# A nanobody against a helical face of a DUF5655 protein

An arginine at the end of a helix marks this site on a bacterial DUF5655 domain-containing protein, offering both a positive charge and a long aliphatic stem. Beside it lies a hydrophobic patch shared with a neighboring helix. All structures and binding effects described here were computed, and none was measured.

Target sequence: MGNHVEIETFIDQWPESSNGCQAVFSRLYDFLKRLSGTRIEFHARPGITYSLRGVPQNDSHYPLFVMIDVIDDQPRWLSVCFYEQLVNDAEGRGDTVPGGLLGEDGLCFDVESEDEELIHYLMQLIAEACEAVGE

Starting nanobody sequence: QVQLAETGGGLVQPGGARTLSCAASESFNNFYIVGWYRQAPGKPRELVAEILGKSFKNYGDSLKGRFTISRDNAANTVNLQMNNLAPEDTALYYCNAGVYVSSGLEEYWGQGTQVTVSS

Predicted starting complex, target first:
């Protein structure tokens, strides 16, 4: 039993927007669901943020391997964060955000449109983080 | 457009091994997901193994350990090593590749290669 119905309802009820972030969030959620050995958490703070989190099923030093936050601005946009130890940001596209990941520094990526190259890059990092967190 | 071609099927004795190979008309690095499915007569198609991103691997239930998926970037192939084959492994095996687009997962399939484990 998971919160998948809640997440799917959240996606369906996304306010109308031209930036494509609903589709990006949906694509990242579908990808995250495919990663074996993980659990998905969803933490809603309406009007502020909605946090989609990839969590290892087994105990790990890290409480999550990725946090995908919907920032409830107009229009909505996404902040995708990793612990920098779990990924290799070889192209230097992320920004370190002090305290941005559950009180620790996060390596974060802003997603404000359907940028296919960035989405592909992020999916690679998500898979890498998922593998690394399980080691 | 994207074409996937499976090879390596055939008849094999119980306990035997077989390697399936999938070639693609373009680089496998263009896809978010590459993998193998199978379908036995009268049963739904099921996941055998897949690679997400560069190296993350999923396997179907009870197949990890007996089946190993790998990517050969130099040959541009995705390979499935199957060991200790049993009659229940008899199926048509399909190569699969996918990309995530705005409308969801866009998938490409090969025509399949038959693996038959005799009794």
């Amino acid at each position: 039993m998971g919160n998948h119905v809640e997440i799917e309802t959240f996606i369906d009820q996304w306010p109308e927007s031209s930036n494509g972030c609903q589709a990006v969030f949906s694509r990242l959620y579908d990808f995250l669901k495919r990663l074996s050995g993980t659990r998905i958490e969803f933490h809603a703070r309406p009007g502020i943020t909605y946090s989609l989190r990839g969590v290892p099923q087994n105990d790990s030093h890290y409480p999550l391997f990725v946090m995908i936050d919907v920032i409830d601005d107009q229009p909505r946009w996404l902040s995708v964060c990793f612990y920098e130890q779990l990924v290799n940001d070889a192209e230097g596209r992320g920004d370190t955000v002090p305290g941005g990941l559950l009180g620790e520094d996060g390596l974060c990526f802003d997603v404000e449109s359907e940028d296919e190259e960035l989405i592909h890059y992020l999916m690679q990092l998500i898979a890498e983080a998922c593998e690394a967190v399980g080691e | 457009q994207v074409q996937l071609a499976e090879t390596g099927g055939g008849l094999v004795q119980p306990g035997g091994a077989r390697t399936l190979s999938c070639a693609a008309s373009e680089s496998f690095n263009n896809f978010y997901i590459v993998g193998w499915y199978r379908q036995a007569p009268g049963k739904p198609r099921e996941l055998v193994a897949e690679i997400l991103g560069k190296s993350f691997k999923n396997y179907g239930d009870s197949l990890k350990g007996r089946f190993t998926i790998s990517r050969d970037n130099a040959a541009n192939t995705v390979n499935l090593q199957m060991n200790n084959l049993a009659p229940e492994d008899t199926a048509l095996y399909y190569c699969n590749a996918g990309v995530y687009v705005s409308s969801g997962l866009e998938e490409y399939w090969g025509q399949g290669t038959q693996v038959t484990v005799s009794s």

Residues are numbered sequentially along each chain, without an antibody numbering scheme. In the starting model, the binder surrounded that arginine, Arg34, with Ile33, Tyr37, Glu50 and Leu52. CDR2 covered the target's Leu35 and Ala127, CDR1 reached His120, and CDR3 lay along Arg27, Asp30 and Phe31. Each mutant was made from, and compared with, the best design so far, called the baseline.

## Arg34 and its surroundings

Glu50 to Gln in the binder's CDR2 produced looser predicted binding than the baseline. Glu50 had formed a salt bridge with the target's Arg34, and the mutant could not be placed reliably on the target. Glutamine has nearly the same shape but no charge, which suggests that the charge was what mattered.

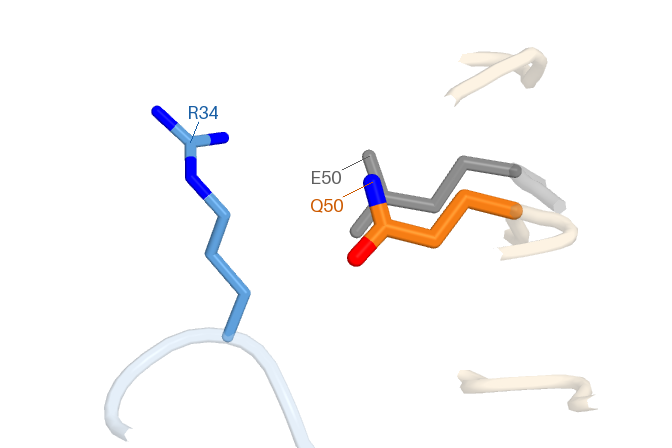
Glu50 to Gln beside Arg34, with the old side chain in gray, the new one in orange and the target in blue. Here and below, any dashes link polar atoms that lie close in one sampled model; a bond that most other predictions lack is treated as absent in the text.

The next mutant combined Leu52 to Val, Phe56 to Lys and Tyr100 to Val, and the predicted verdict was a greatly impaired binder. On the target, Leu52 had rested against Phe31, Arg34 and Leu35, Phe56 against Leu35, Ala127, Cys130 and Glu131, and Tyr100 against Asp30, Phe31 and Met123. No dependable complex emerged. Shrinking side chains and putting a charge on a largely nonpolar patch could both hurt, but the blame cannot be divided.

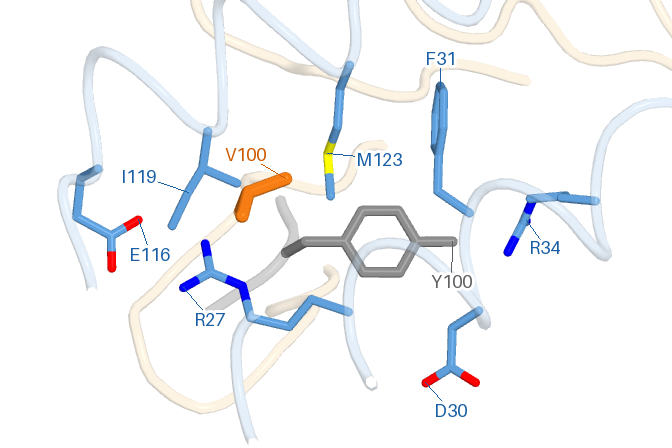
Tyr100 to Val, laid onto the earlier pose, near target residues including Arg27, Asp30, Phe31 and Met123.

Leu105 to Glu in CDR3 seemed, in the model, favorable to binding. The leucine had only grazed the target's Arg34, and the glutamate found no lasting partner. Elsewhere, the binder's Tyr32 gained a hydrogen bond to Arg27 and Tyr100 settled against the same arginine, while Ser102 lost its bond to Glu114. The benefit may therefore have been indirect. This mutant became the baseline.

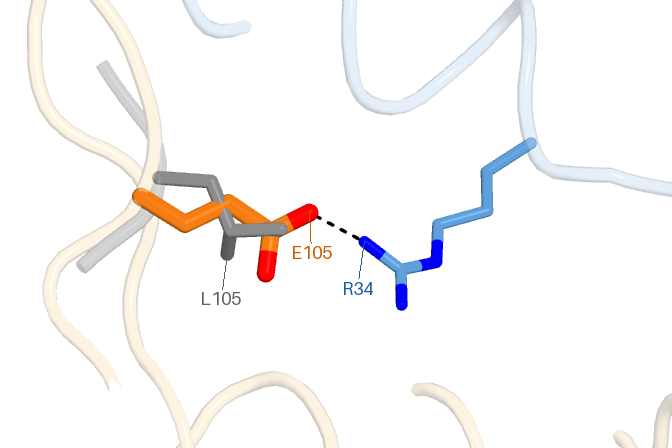
Leu105 to Glu near the target's Arg34.

The mutant carrying Asn30 to Ser, Leu52 to Ile and Gly53 to Arg was classified as reducing predicted affinity. The nanobody moved to a different pose, with Ser30 against the target's Pro98 and Ile52 against Thr49. Arg53 lay on Trp77, hydrogen-bonded to Ser79 and formed a salt bridge with Asp110. Gly53 had sat close to Phe31, Gln124 and Ala127, where an arginine might not fit, although no mutant tested that alone.

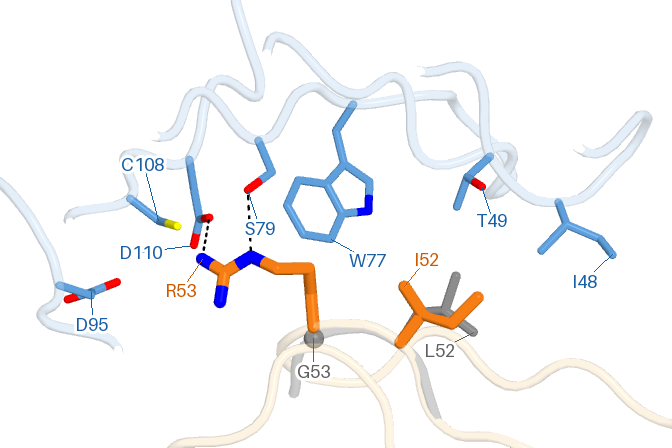
Gly53 to Arg and Leu52 to Ile, with the old binder laid onto the new pose, near the target's Thr49, Trp77, Ser79 and Asp110.

## The patch from Phe31 to Cys130 and its rim

What Tyr100 to Pro produced in CDR3 was weaker predicted binding. Proline kept the backbone hydrogen bond to the target's Arg27 and the contact with Met123, but gave up the tyrosine's packing against Arg27 and Phe31 and its hydrogen bond to Arg34. The binder's Asn29, Tyr32 and Tyr37 also lost hydrogen bonds. Shorter reach and a more constrained backbone may both have contributed.

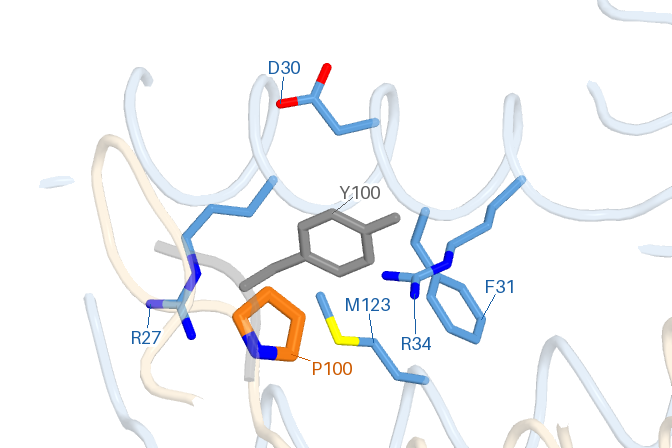
Tyr100 to Pro among the target's Arg27, Asp30, Phe31, Arg34 and Met123.

Predicted binding deteriorated sharply after Phe56 to Asn in CDR2. The ring had covered the target's Leu35, Ala127, Cys130 and Glu131, and with asparagine the model found no convincing arrangement. A small polar amide is probably a poor cover for this mostly nonpolar surface.

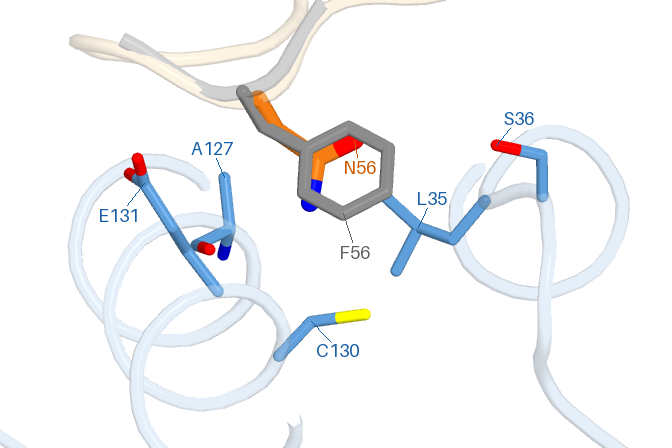
Phe56 to Asn, laid onto the earlier pose, near the target's Leu35, Ala127, Cys130 and Glu131.

Ser102 to Thr in CDR3 gave looser computed binding than the baseline. Serine had brushed the target's Arg27 and Glu114, whereas threonine brushed Glu116. Such marginal contacts do not explain the loss.

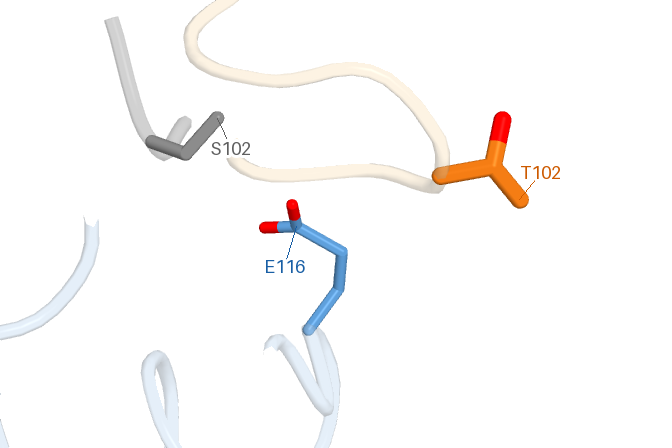
Ser102 to Thr, with the old binder laid onto the new pose, near the target's Glu116.

For Asn29 to Ala, Lys54 to Glu and Ser55 to His together, the predicted verdict was a severely impaired binder. Asn29 had bonded through its backbone to the target's His120, Lys54 had lightly touched Gln124, and Ser55 had hydrogen-bonded to Glu131. The mutant had no trustworthy pose. An added negative charge near an acidic target surface and a bulkier residue facing Glu131 are plausible causes, though neither was isolated.

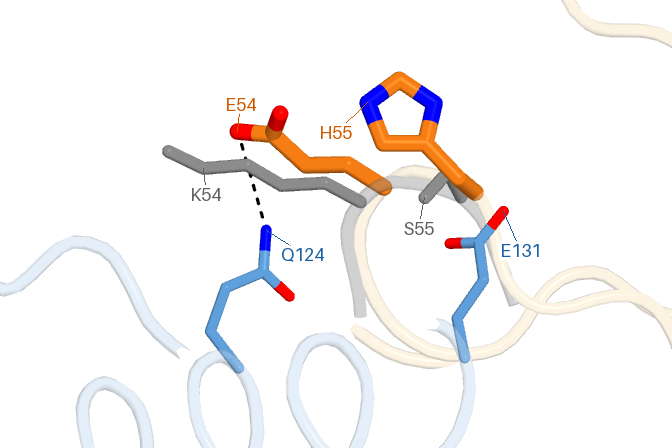
Lys54 to Glu and Ser55 to His near the target's Gln124 and Glu131.

## CDR1 and CDR3 around His120

Tyr32 to Asn in CDR1 appeared strongly favorable to binding in the prediction. Tyrosine had hydrogen-bonded to the target's Arg27 and leaned on Ile119, His120 and Met123. Asparagine stayed against His120 and Met123 and hydrogen-bonded to both the backbone and the side chain of His120. The binder's Ile33 now reached Phe31, Val99 reached Met123 and Val101 reached His120, although Tyr100 left Arg27. The compact amide may have let both loops sit closer to the target. This mutant became the baseline.

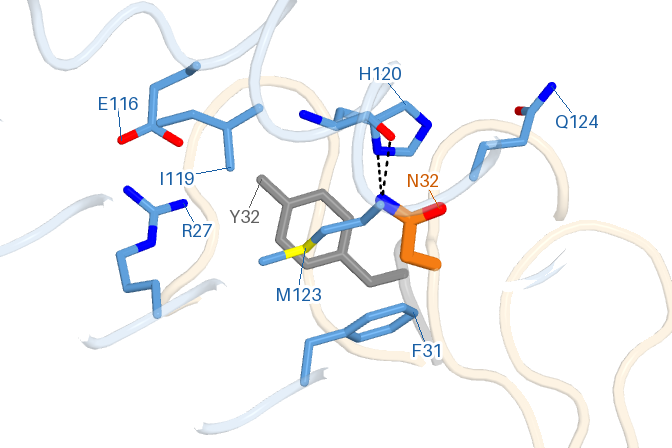
Tyr32 to Asn among target residues including Arg27, Phe31, Ile119, His120 and Met123.

Ser103 to Tyr in CDR3 was classed as greatly reducing predicted affinity. Serine had just reached the target's Glu116, and tyrosine made no persistent contact. Tyr100 gained interactions with Arg27, Phe31 and Arg34, but Asn32 lost its packing against His120 and its bond to that residue's backbone, and Ile33 left Phe31. The bulky ring may have rearranged CDR3 at the expense of CDR1.

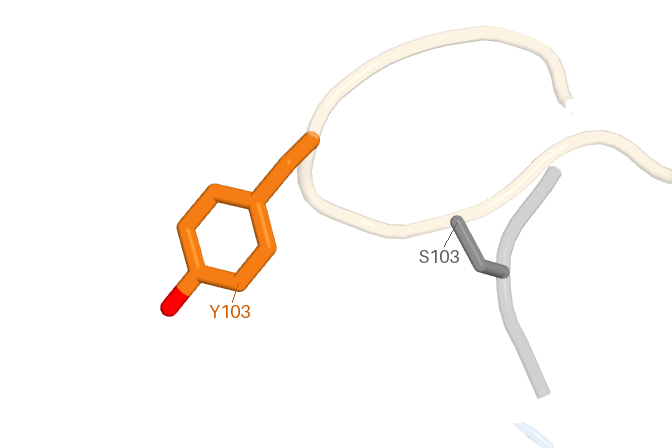
Ser103 to Tyr, with the old binder laid onto the new pose and no target residue close enough to draw.

Tyr100 to His left predicted binding essentially unaltered. In this baseline the tyrosine only skimmed the target's His120, and histidine did likewise. The binder's Asn29 and Asn32 lost hydrogen bonds to His120, while Asn30 gained one and Val101 met Glu117. With position 100 so lightly engaged, another aromatic ring was apparently tolerated. The baseline kept tyrosine.

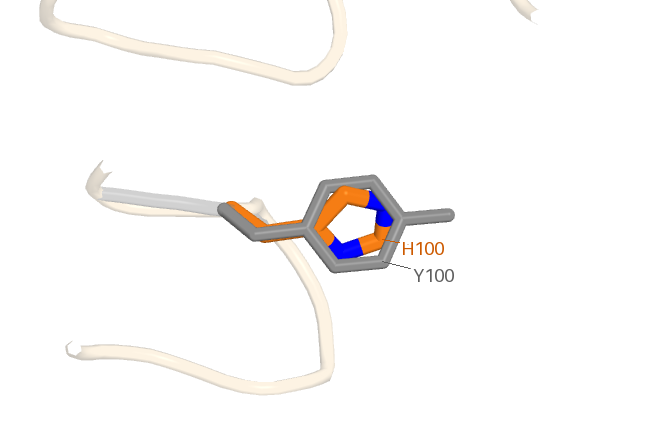
Tyr100 to His, with no target residue close enough to draw.

## The CDR2 and CDR3 contact surfaces

Modelled binding deteriorated greatly after Phe56 to Leu. Phenylalanine had contacted the target's Leu35, Cys130 and Glu131, and leucine traded Leu35 for Ala127. Farther away, the binder's Asn32 lost its hydrogen bonds and packing with His120 and met Phe31, while Tyr100 engaged Arg27 and Asp30. Since leucine still occupied the patch, the loss may have come from this wider shift.

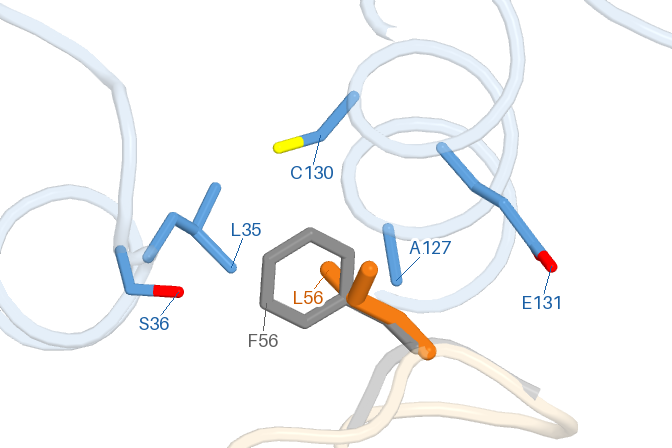
Phe56 to Leu near the target's Leu35, Ala127, Cys130 and Glu131.

Asn58 to Leu in CDR2 produced far looser predicted binding than the baseline. The asparagine had hydrogen-bonded to the target's backbone at Arg34 and Ser36 and to the Ser36 side chain. Leucine is similar in size but cannot make those bonds, which probably explains why no reliable complex was found.

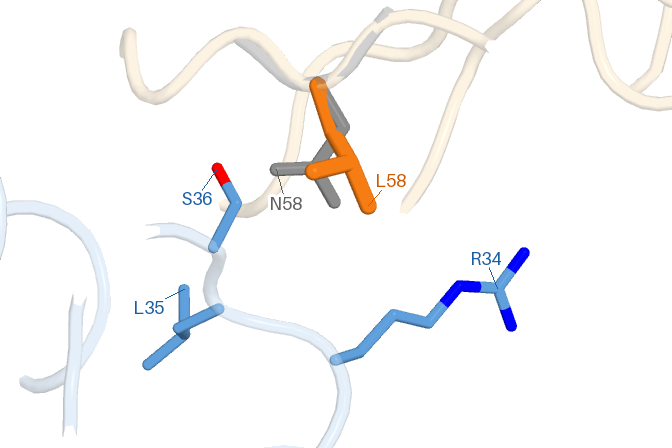
Asn58 to Leu, laid onto the earlier pose, near the target's Arg34, Leu35 and Ser36.

The computed verdict on Val101 to Tyr in CDR3 was a heavily impaired binder. Valine had nestled against the target's His120, whereas tyrosine lay on Glu116. The binder's Val99 lost Met123, and Tyr100 took up contacts with Arg27, Phe31 and Met123. The ring was perhaps too large for valine's place, forcing the loop to shift.

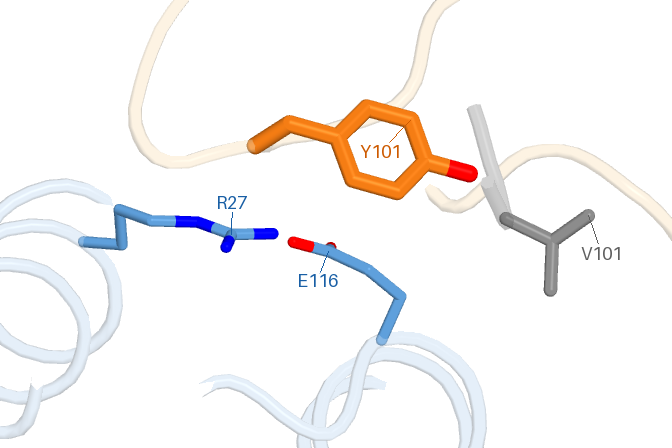
Val101 to Tyr, with the old binder laid onto the new pose, near the target's Arg27 and Glu116.

Phe56 to Leu, Asn58 to Gln and Glu105 to Leu together seemed favorable to predicted binding. Leu56 again covered the target's Ala127, Cys130 and Glu131. Gln58 preserved the hydrogen bonds to Arg34 and Ser36 and added packing against Ser36, while the restored Leu105 grazed Arg34. The binder's Tyr100 engaged Arg27 and Asp30, and Asn32 replaced Ile33 against Phe31. Asn32 loosened its hold on His120 but, unlike with Leu56 alone, kept the side-chain hydrogen bond. Leu56 had fared badly by itself, so its companions evidently changed the context, though neither can be credited separately. This mutant became the baseline.

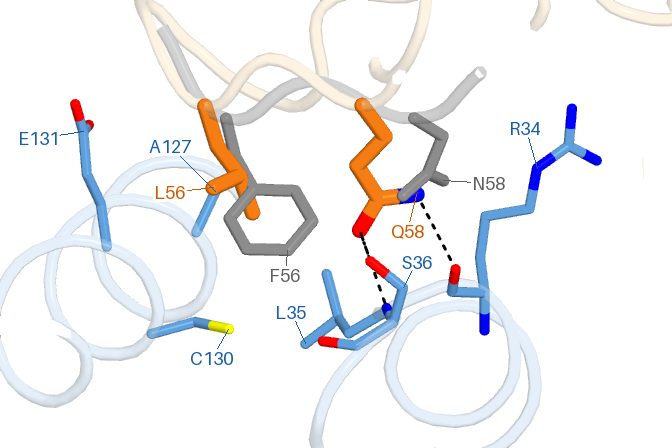
Phe56 to Leu and Asn58 to Gln near the target's Arg34, Leu35, Ser36, Ala127, Cys130 and Glu131.

## What the predictions favor at this site

That last mutant was the best design overall, with a confidently modelled interface and far better predicted binding than the starting nanobody. It carried Tyr32 to Asn, Phe56 to Leu and Asn58 to Gln, with position 105 back at leucine.

Final nanobody sequence: QVQLAETGGGLVQPGGARTLSCAASESFNNFNIVGWYRQAPGKPRELVAEILGKSLKQYGDSLKGRFTISRDNAANTVNLQMNNLAPEDTALYYCNAGVYVSSGLEEYWGQGTQVTVSS

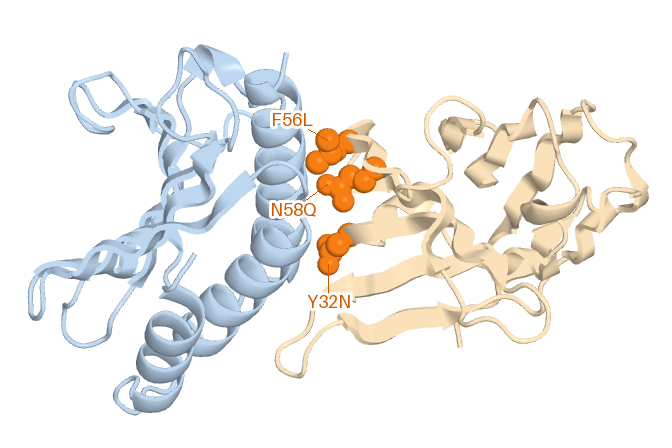
The final complex, with the target in pale blue, the binder in pale orange and side chains that differ from the start as orange spheres.

The predictions favor a negative charge at binder position 50 facing the target's Arg34, which Tyr37, Ile33 and Leu52 also contacted in the final model. They favor an amide at 58 for the backbone around Ser36, and a small amide at 32 for His120. Position 56 appears to need a hydrophobic side chain over the patch around Cys130, either phenylalanine or, only in the right company, leucine. Ser55 bonded to Glu131 and Tyr100 spanned Asp30, Phe31 and Met123, though histidine could stand in at 100 when that position was lightly engaged.

The predictions argue against neutralizing 50, a small polar residue at 56, a nonpolar one at 58, proline at 100, threonine at 102, and bulky rings at 101 or 103. Because effects at 56 appeared to depend on the rest of the binder, mutations are best judged in the combination in which they will be used.